Client: The target is a thioredoxin from Methanotrichaceae: MRSQDERAAFPEVVLTEFYTEACGFCREEAMILEELAEVFARKVEFRRIDAQVEGRLAEEQVVFNVPTLILERDGELVERFNGFVAGERLERAIRDALR

The starting design is a 69-residue minibinder: MKTSEILKEILKEMLKENKVTKEELIEIFEYVLENGPDKYKNPKLKGSFFYSKRVEKFFKELIEILKEQ

This is the structural model for those sequences.
């Protein structure tokens, strides 16, 4: 929990997955993200956003297909993935973003 | 960058990554607009569409972009 020390607990790299509950590929992607969260613990923040619940956020990010993953560093877009993406590809992108 | 530029990039990726044709994508997007997203399955696509009134405009614009190319 990040209560008062936003600098110490705030990761520079964030990976966000937009998903829906009905999406089979999204469940497969979520398992990959769980593994990556262990690999990149404390270096990368992983977020999952339900696009049906957060429709405004999905619209703002031009999300109409799920899963959609958005990789950012310091609030700037590094890479956008439209559709299911393999763990090896995601891991490579994350490592590049961390450099 | 504007919504239309993002949509064009997404289309380029779909055409490249999923080995679908422009004509196939138009058919898919038209089907989604007419019937909703959850009834369409295409094994070439690596994901699921979802539909809401908020994103309906994206499907319409995607079709227009594809037809103009």
């Amino acid at each position: 929990m990040r209560s008062q020390d936003e600098r110490a607990a705030f990761p520079e790299v964030v990976l966000t997955e937009f998903y829906t509950e009905a999406c089979g590929f999204c469940r497969e992607e979520a398992m990959i993200l769980e593994e990556l969260a262990e690999v990149f613990a404390r270096k990368v923040e992983f977020r999952r956003i339900d696009a049906q619940v957060e429709g405004r956020l999905a619209e703002e990010q031009v999300v109409f297909n799920v899963p959609t993953l958005i990789l950012e560093r310091d609030g700037e877009l590094v890479e956008r993935f439209n559709g299911f993406v393999a763990g090896e590809r995601l891991e490579r992108a994350i490592r590049d973003a961390l450099r | 960058m504007k919504t239309s530029e993002i949509l064009k990039e997404i289309l380029k990726e779909m055409l490249k990554e999923n080995k679908v044709t422009k004509e196939e994508l138009i058919e898919i997007f038209e089907y989604v607009l007419e019937n909703g997203p959850d009834k369409y399955k295409n094994p070439k696509l690596k994901g699921s569409f979802f539909y809401s009134k908020r994103v309906e405009k994206f499907f319409k614009e995607l079709i227009e972009i594809l037809k103009e190319q």

Where do they meet?

Consultant: Mainly along the target's loop from Val62 to Pro67, with helical Glu59 and the Arg80 to Phe84 stretch nearby. The binder contributes its first and third helices and the loop preceding the third. All structures and binding effects here are computed, not measured, and may be mistaken.

Client: Binder Lys46, in that loop, makes a backbone hydrogen bond with target Phe84. Is predicted binding better with glycine in place of Lys46?

Consultant: Better, yes. The bond survives, though a few nearby contacts go. Glycine may let the loop bend more comfortably. This design becomes the parent, the basis for further mutations and comparisons.

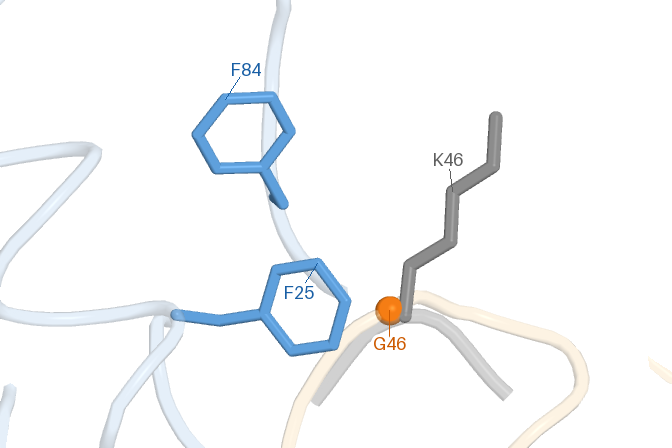
Glycine in place of Lys46 near target Phe25 and Phe84, with the old side chain gray, the new residue orange and target residues blue. These views use one predicted model apiece and draw its polar contacts as dashes; the text follows the consensus of the predictions, so the two can differ.

Client: Arg54, in the third helix, lies against target Gly55 and the like-charged Arg56, and forms a salt bridge with Glu59. Assume histidine in place of Arg54. Is binding predicted to drop?

Consultant: Yes, it is. Histidine keeps those neighbors but offers Glu59 only a hydrogen bond. Whether that causes the loss is unclear.

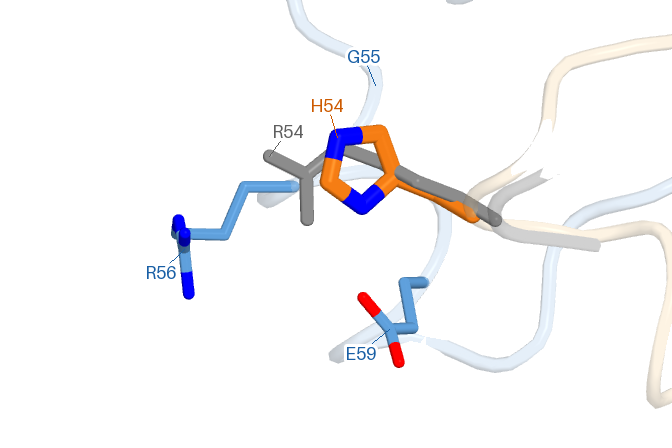
Histidine in place of Arg54, by target Gly55, Arg56 and Glu59.

Client: Loop residue Gly47 only grazes target Phe25 and Asn65 to Pro67. What consequence does valine in place of Gly47 have?

Consultant: Essentially none for predicted binding. Valine rests against target Asn65, apparently fitting without adding much. Glycine stays.

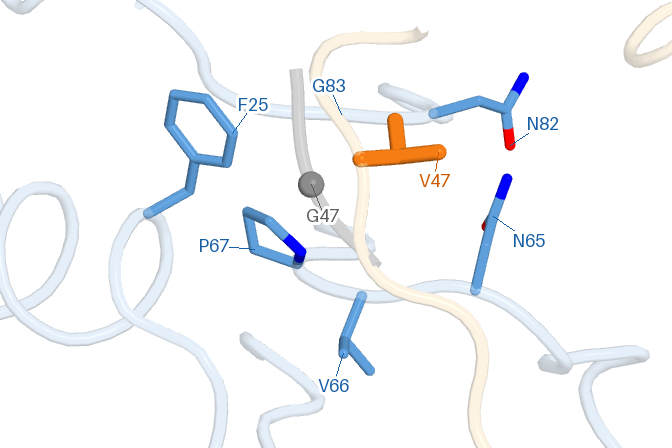
Valine in place of Gly47, near target Phe25, Asn65, Val66 and Pro67.

Client: Glutamate in place of Arg54, the partner of target Glu59: keep or toss?

Consultant: Either; predicted binding is about level, and arginine stays. The salt bridge goes, but so does the like charge beside target Arg56, so the effects may cancel.

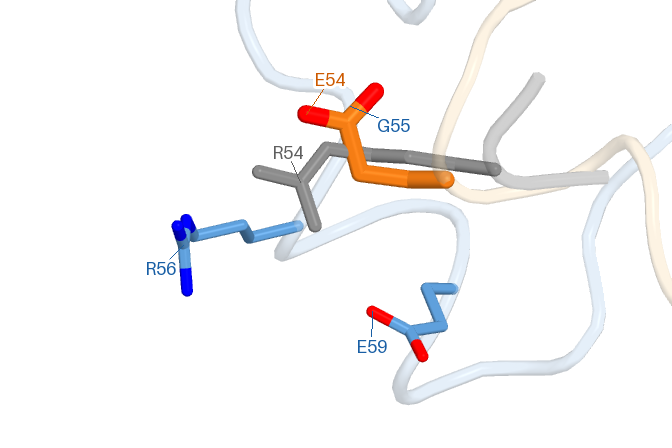
Glutamate in place of Arg54, by target Gly55, Arg56 and Glu59.

Client: Leu7, in the first helix, sits against target Val62 and Phe64. Compare alanine in place of Leu7 with the parent: which is predicted to bind more tightly?

Consultant: The parent, by far. The alanine design yields no reliable bound structure. Presumably a methyl group cannot cover that hydrophobic patch.

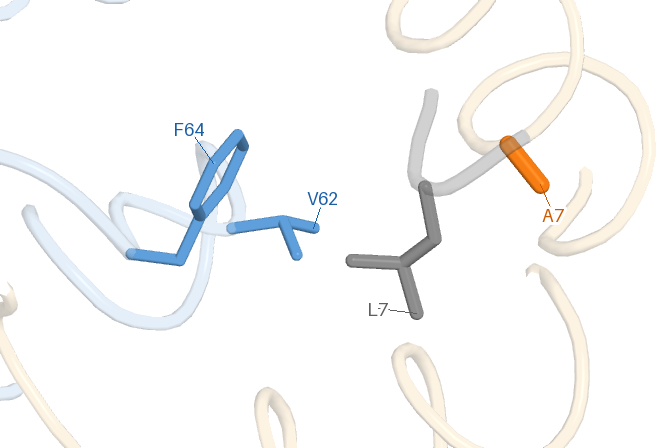
Alanine in place of Leu7, with target Val62 and Phe64.

Client: Loop residue Phe50 nestles among target Thr20, Ala51, Val63, Phe64 and Val66, and pairs backbones with Phe64. What would you expect from tryptophan in place of Phe50?

Consultant: Expect weaker binding. Tryptophan also reaches target Gln52 and Ala58 and hydrogen-bonds to Val63's backbone, but binder Ile6 leaves target Arg80. The larger ring may crowd the pocket and shift the binder.

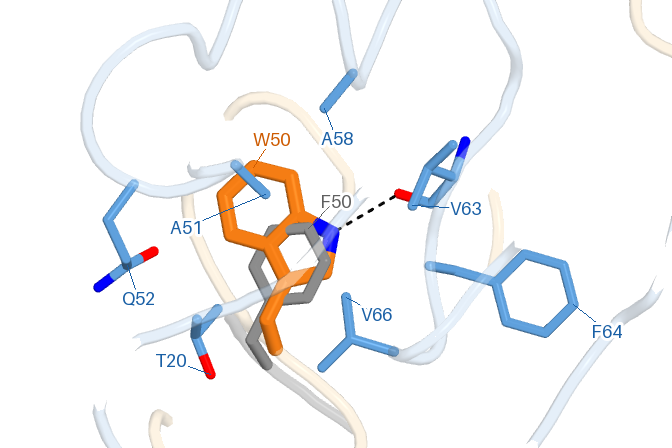
Tryptophan in place of Phe50, among target Thr20, Ala51, Val63, Phe64 and Val66.

Client: Phe59, in the third helix, leans on target Phe64. Is predicted binding better with tyrosine in place of Phe59?

Consultant: Better, yes. The ring still packs there, and a new hydrogen bond reaches Phe64's backbone, probably explaining the gain. This is the new parent.

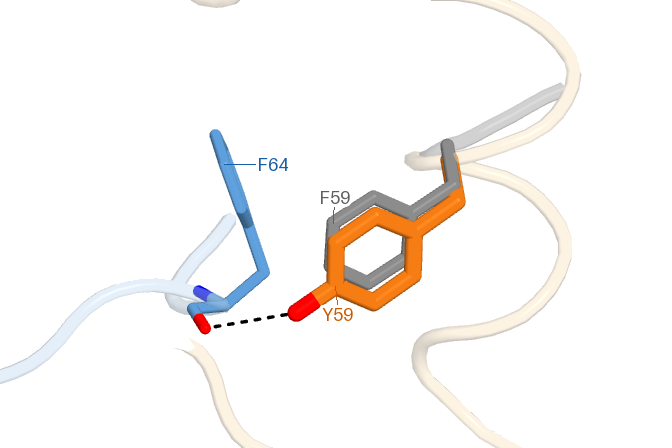
Tyrosine in place of Phe59, beside target Phe64.

Client: Arg54 still pairs with target Glu59. Assume glutamate in place of Arg54 on this parent. Is binding predicted to drop?

Consultant: No, it's predicted to stay level. Glutamate again touches target Gly55, Arg56 and Glu59 without a salt bridge, so that bridge looks dispensable. Arginine remains.

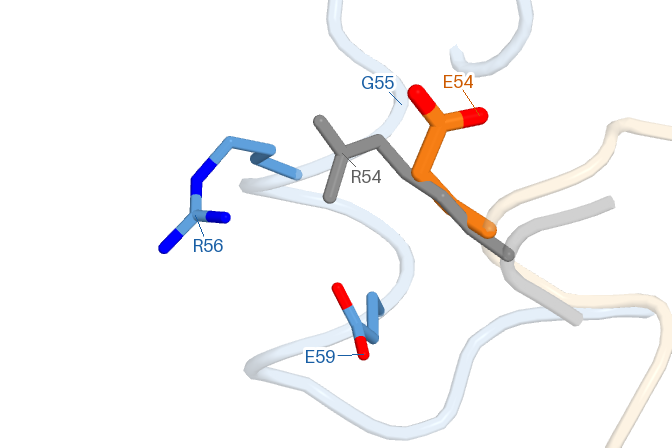
Glutamate in place of Arg54 in the Tyr59 parent, by target Gly55, Arg56 and Glu59.

Client: Ile28, in the second helix, has no lasting target contact. What does glutamine in place of Ile28 do?

Consultant: Predicted binding is much the same. Glutamine stays clear of the target too, which probably explains it. The parent stands.

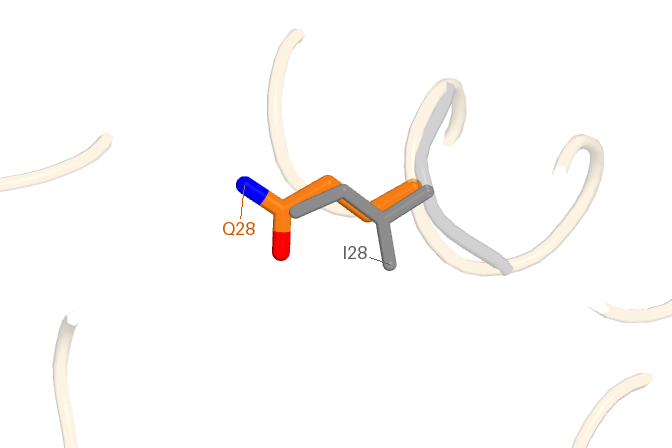
Glutamine in place of Ile28, with no target residue close enough to show.

Client: Tyr59 has both packing and a hydrogen bond with target Phe64. Leucine in place of Tyr59: keep or toss?

Consultant: Toss; predicted binding worsens. Leucine still touches Phe64 but lacks the ring and hydroxyl, the likely cost. Binder Glu13 also loses its hydrogen bond to target Asn82.

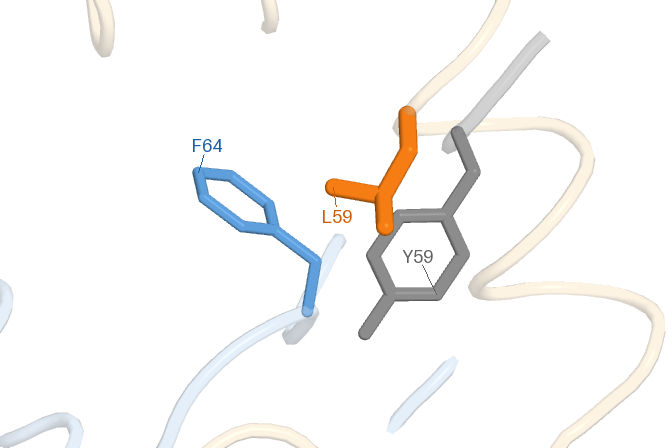
Leucine in place of Tyr59, beside target Phe64.

Client: Val55, in the third helix, just brushes target Val63 and Phe64. Which should bind more tightly, the design with lysine in place of Val55 or the parent?

Consultant: The parent, by a wide predicted margin. Lysine contacts target Ala58 and Val63 and hydrogen-bonds to the backbone of target Gly55. That probably cannot repay putting a charge in such hydrophobic surroundings.

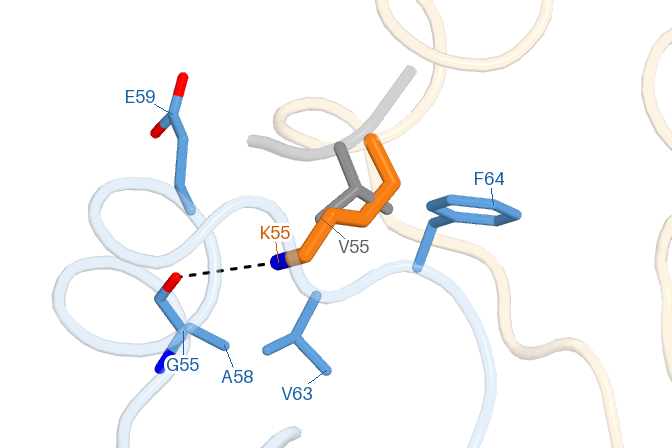
Lysine in place of Val55, near target Gly55, Ala58, Val63 and Phe64.

Client: What would you expect from alanine in place of Tyr59, removing the ring that meets target Phe64?

Consultant: Expect much weaker binding. Alanine makes no lasting contact, and both binder Leu7's packing and Phe50's backbone bond with target Phe64 disappear. The ring seems to support the surrounding interface.

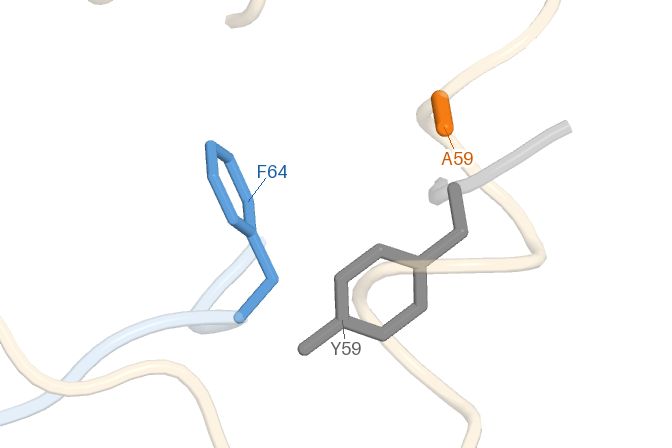
Alanine in place of Tyr59, with target Phe64.

Client: Loop residue Asp38 makes no consistent target contact. Is predicted binding better with valine in place of Asp38?

Consultant: Better, yes. Valine stays off the target too, but binder Lys39, Asn42 and Leu45 now meet target Ala22, Asn65 and Asn82 respectively, while a few other contacts fade. The loop may settle differently. This design becomes the parent.

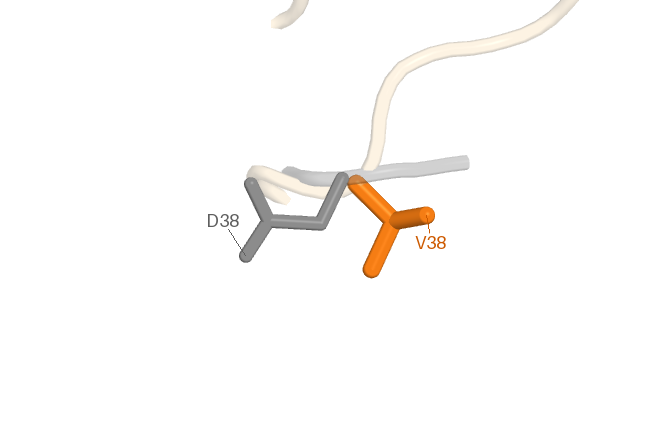
Valine in place of Asp38, with no target residue close enough to show.

Client: Assume isoleucine in place of Leu7, which rests on target Val62 and Phe64. Is binding predicted to drop?

Consultant: Yes, sharply. Isoleucine keeps Val62 but misses Phe64. It is leucine's size but branches nearer the backbone, so shape appears to matter as well as hydrophobicity.

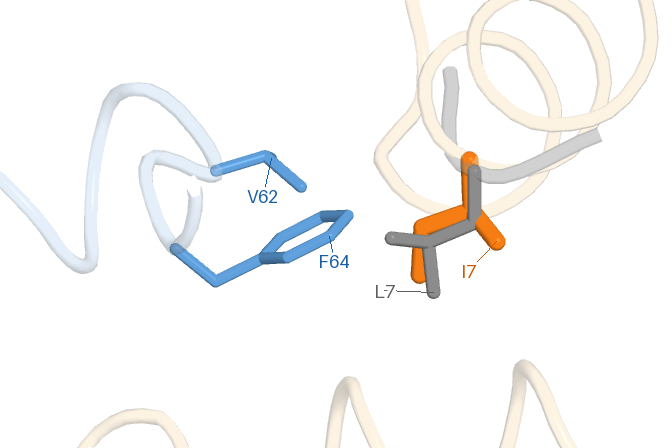
Isoleucine in place of Leu7, with target Val62 and Phe64.

Client: Ile10, in the first helix, touches target Phe64 and Asn82. What follows from asparagine in place of Ile10?

Consultant: Predicted binding becomes weaker. Asparagine keeps both neighbors and adds a hydrogen bond to Asn82, but a polar amide is probably a poorer cover for Phe64.

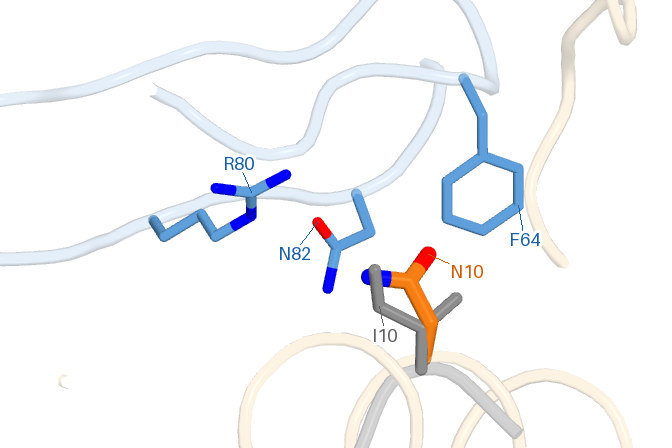
Asparagine in place of Ile10, near target Phe64, Arg80 and Asn82.

Client: Gly46 holds the backbone bond with target Phe84. Valine in place of Gly46: keep or toss?

Consultant: Toss; predicted binding worsens. That bond goes, along with the contacts from binder Lys39, Asn42 and Leu45. A branched residue may not tolerate this loop's shape.

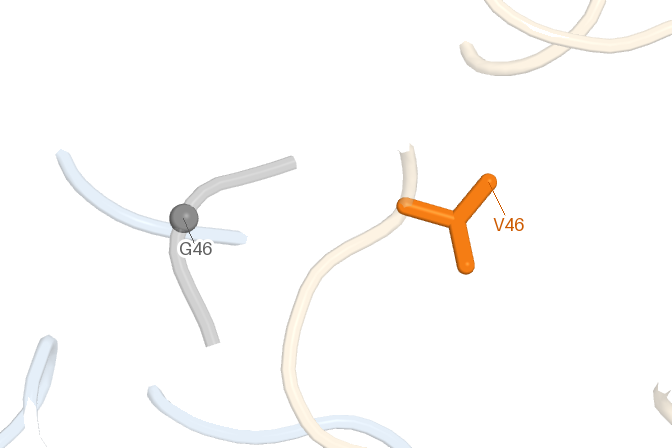
Valine in place of Gly46, the old binder laid onto the new pose, with no target residue close enough to show.

Client: Phe50 occupies the pocket between target Thr20 and Val63. Which is predicted to bind more tightly, the design with valine in place of Phe50 or the parent?

Consultant: The parent, by a long way. Valine keeps the backbone bond but no longer reaches target Thr20, Gln52 or Val63, probably leaving the pocket underfilled.

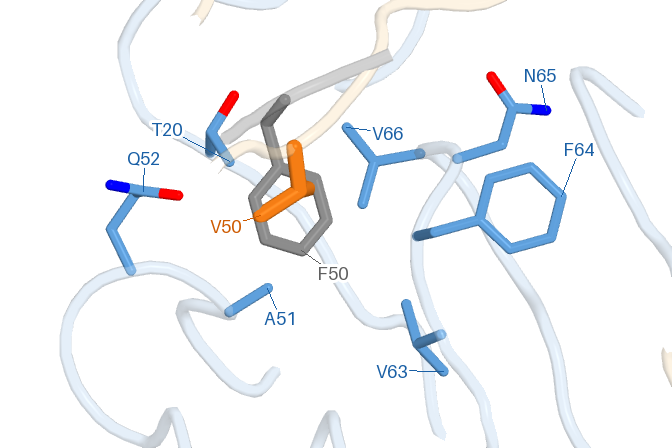
Valine in place of Phe50, among target Thr20, Ala51, Gln52 and Val63 to Val66.

Client: Arg54 still touches target Gly55, Arg56 and Glu59. What would you expect from lysine in place of Arg54?

Consultant: Expect weaker binding. Lysine loses the salt bridge and brings its positive charge near Arg56. Yet glutamate lost the bridge harmlessly, so the contacts don't fully explain this position.

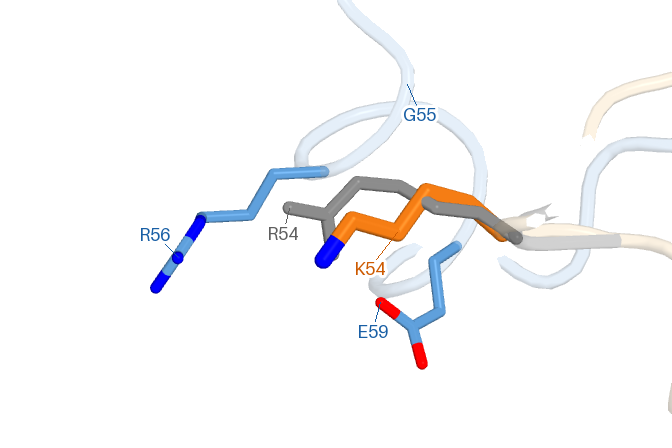
Lysine in place of Arg54, by target Gly55, Arg56 and Glu59.

Client: Ile6, in the first helix, lies against target Val62 and Arg80. Is predicted binding better with valine in place of Ile6?

Consultant: No, it's worse. Valine retains Val62 but loses Arg80, probably because it is a carbon shorter.

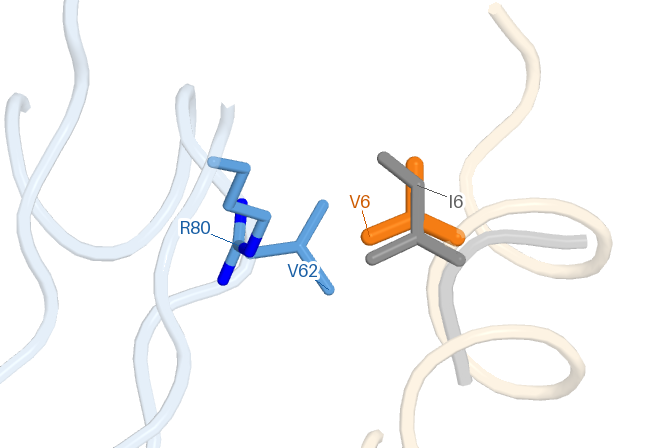
Valine in place of Ile6, with target Val62 and Arg80.

Client: Which design comes out best overall?

Consultant: The one carrying Val38, Gly46 and Tyr59. It is predicted to bind far better than the starting design, with a confidently modelled interface: MKTSEILKEILKEMLKENKVTKEELIEIFEYVLENGPVKYKNPKLGGSFFYSKRVEKFYKELIEILKEQ

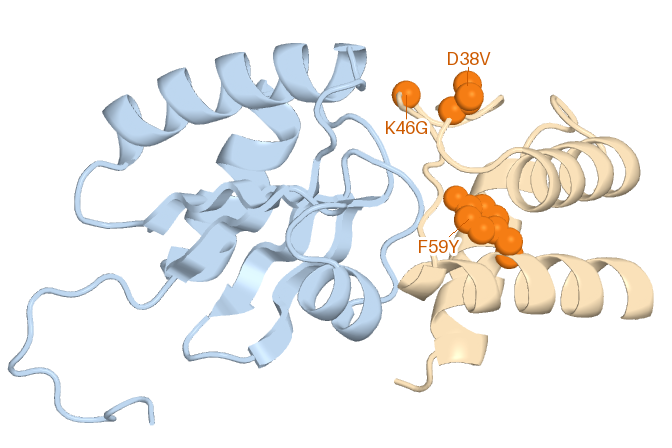
The final complex, with the target pale blue, the binder pale orange and side chains that differ from the start as orange spheres.

Client: So what does this target want from a binder?

Consultant: The predictions favor close-fitting hydrophobic cover for target Val62 and Phe64: leucine at binder position 7, isoleucine at 6 and 10, and tyrosine at 59, supplying both a ring and a hydrogen bond. Binder Phe58 and Leu62 join that cluster, though neither is varied here. For the neighboring pocket, they favor phenylalanine at 50 over a larger or smaller residue.

In the binder's loop, they favor glycine at 46 and valine at 38, with backbone bonds from positions 46, 48 and 50 to target Phe84, Val66 and Phe64. At 54, arginine and glutamate fare alike, ahead of histidine and lysine.

They disfavor shrinking the hydrophobic anchors, branching next to the backbone at 7 or 46, and putting asparagine at 10 or lysine at 55. An extra hydrogen bond seems to help when it preserves the hydrophobic fit, but not when it comes at that fit's expense.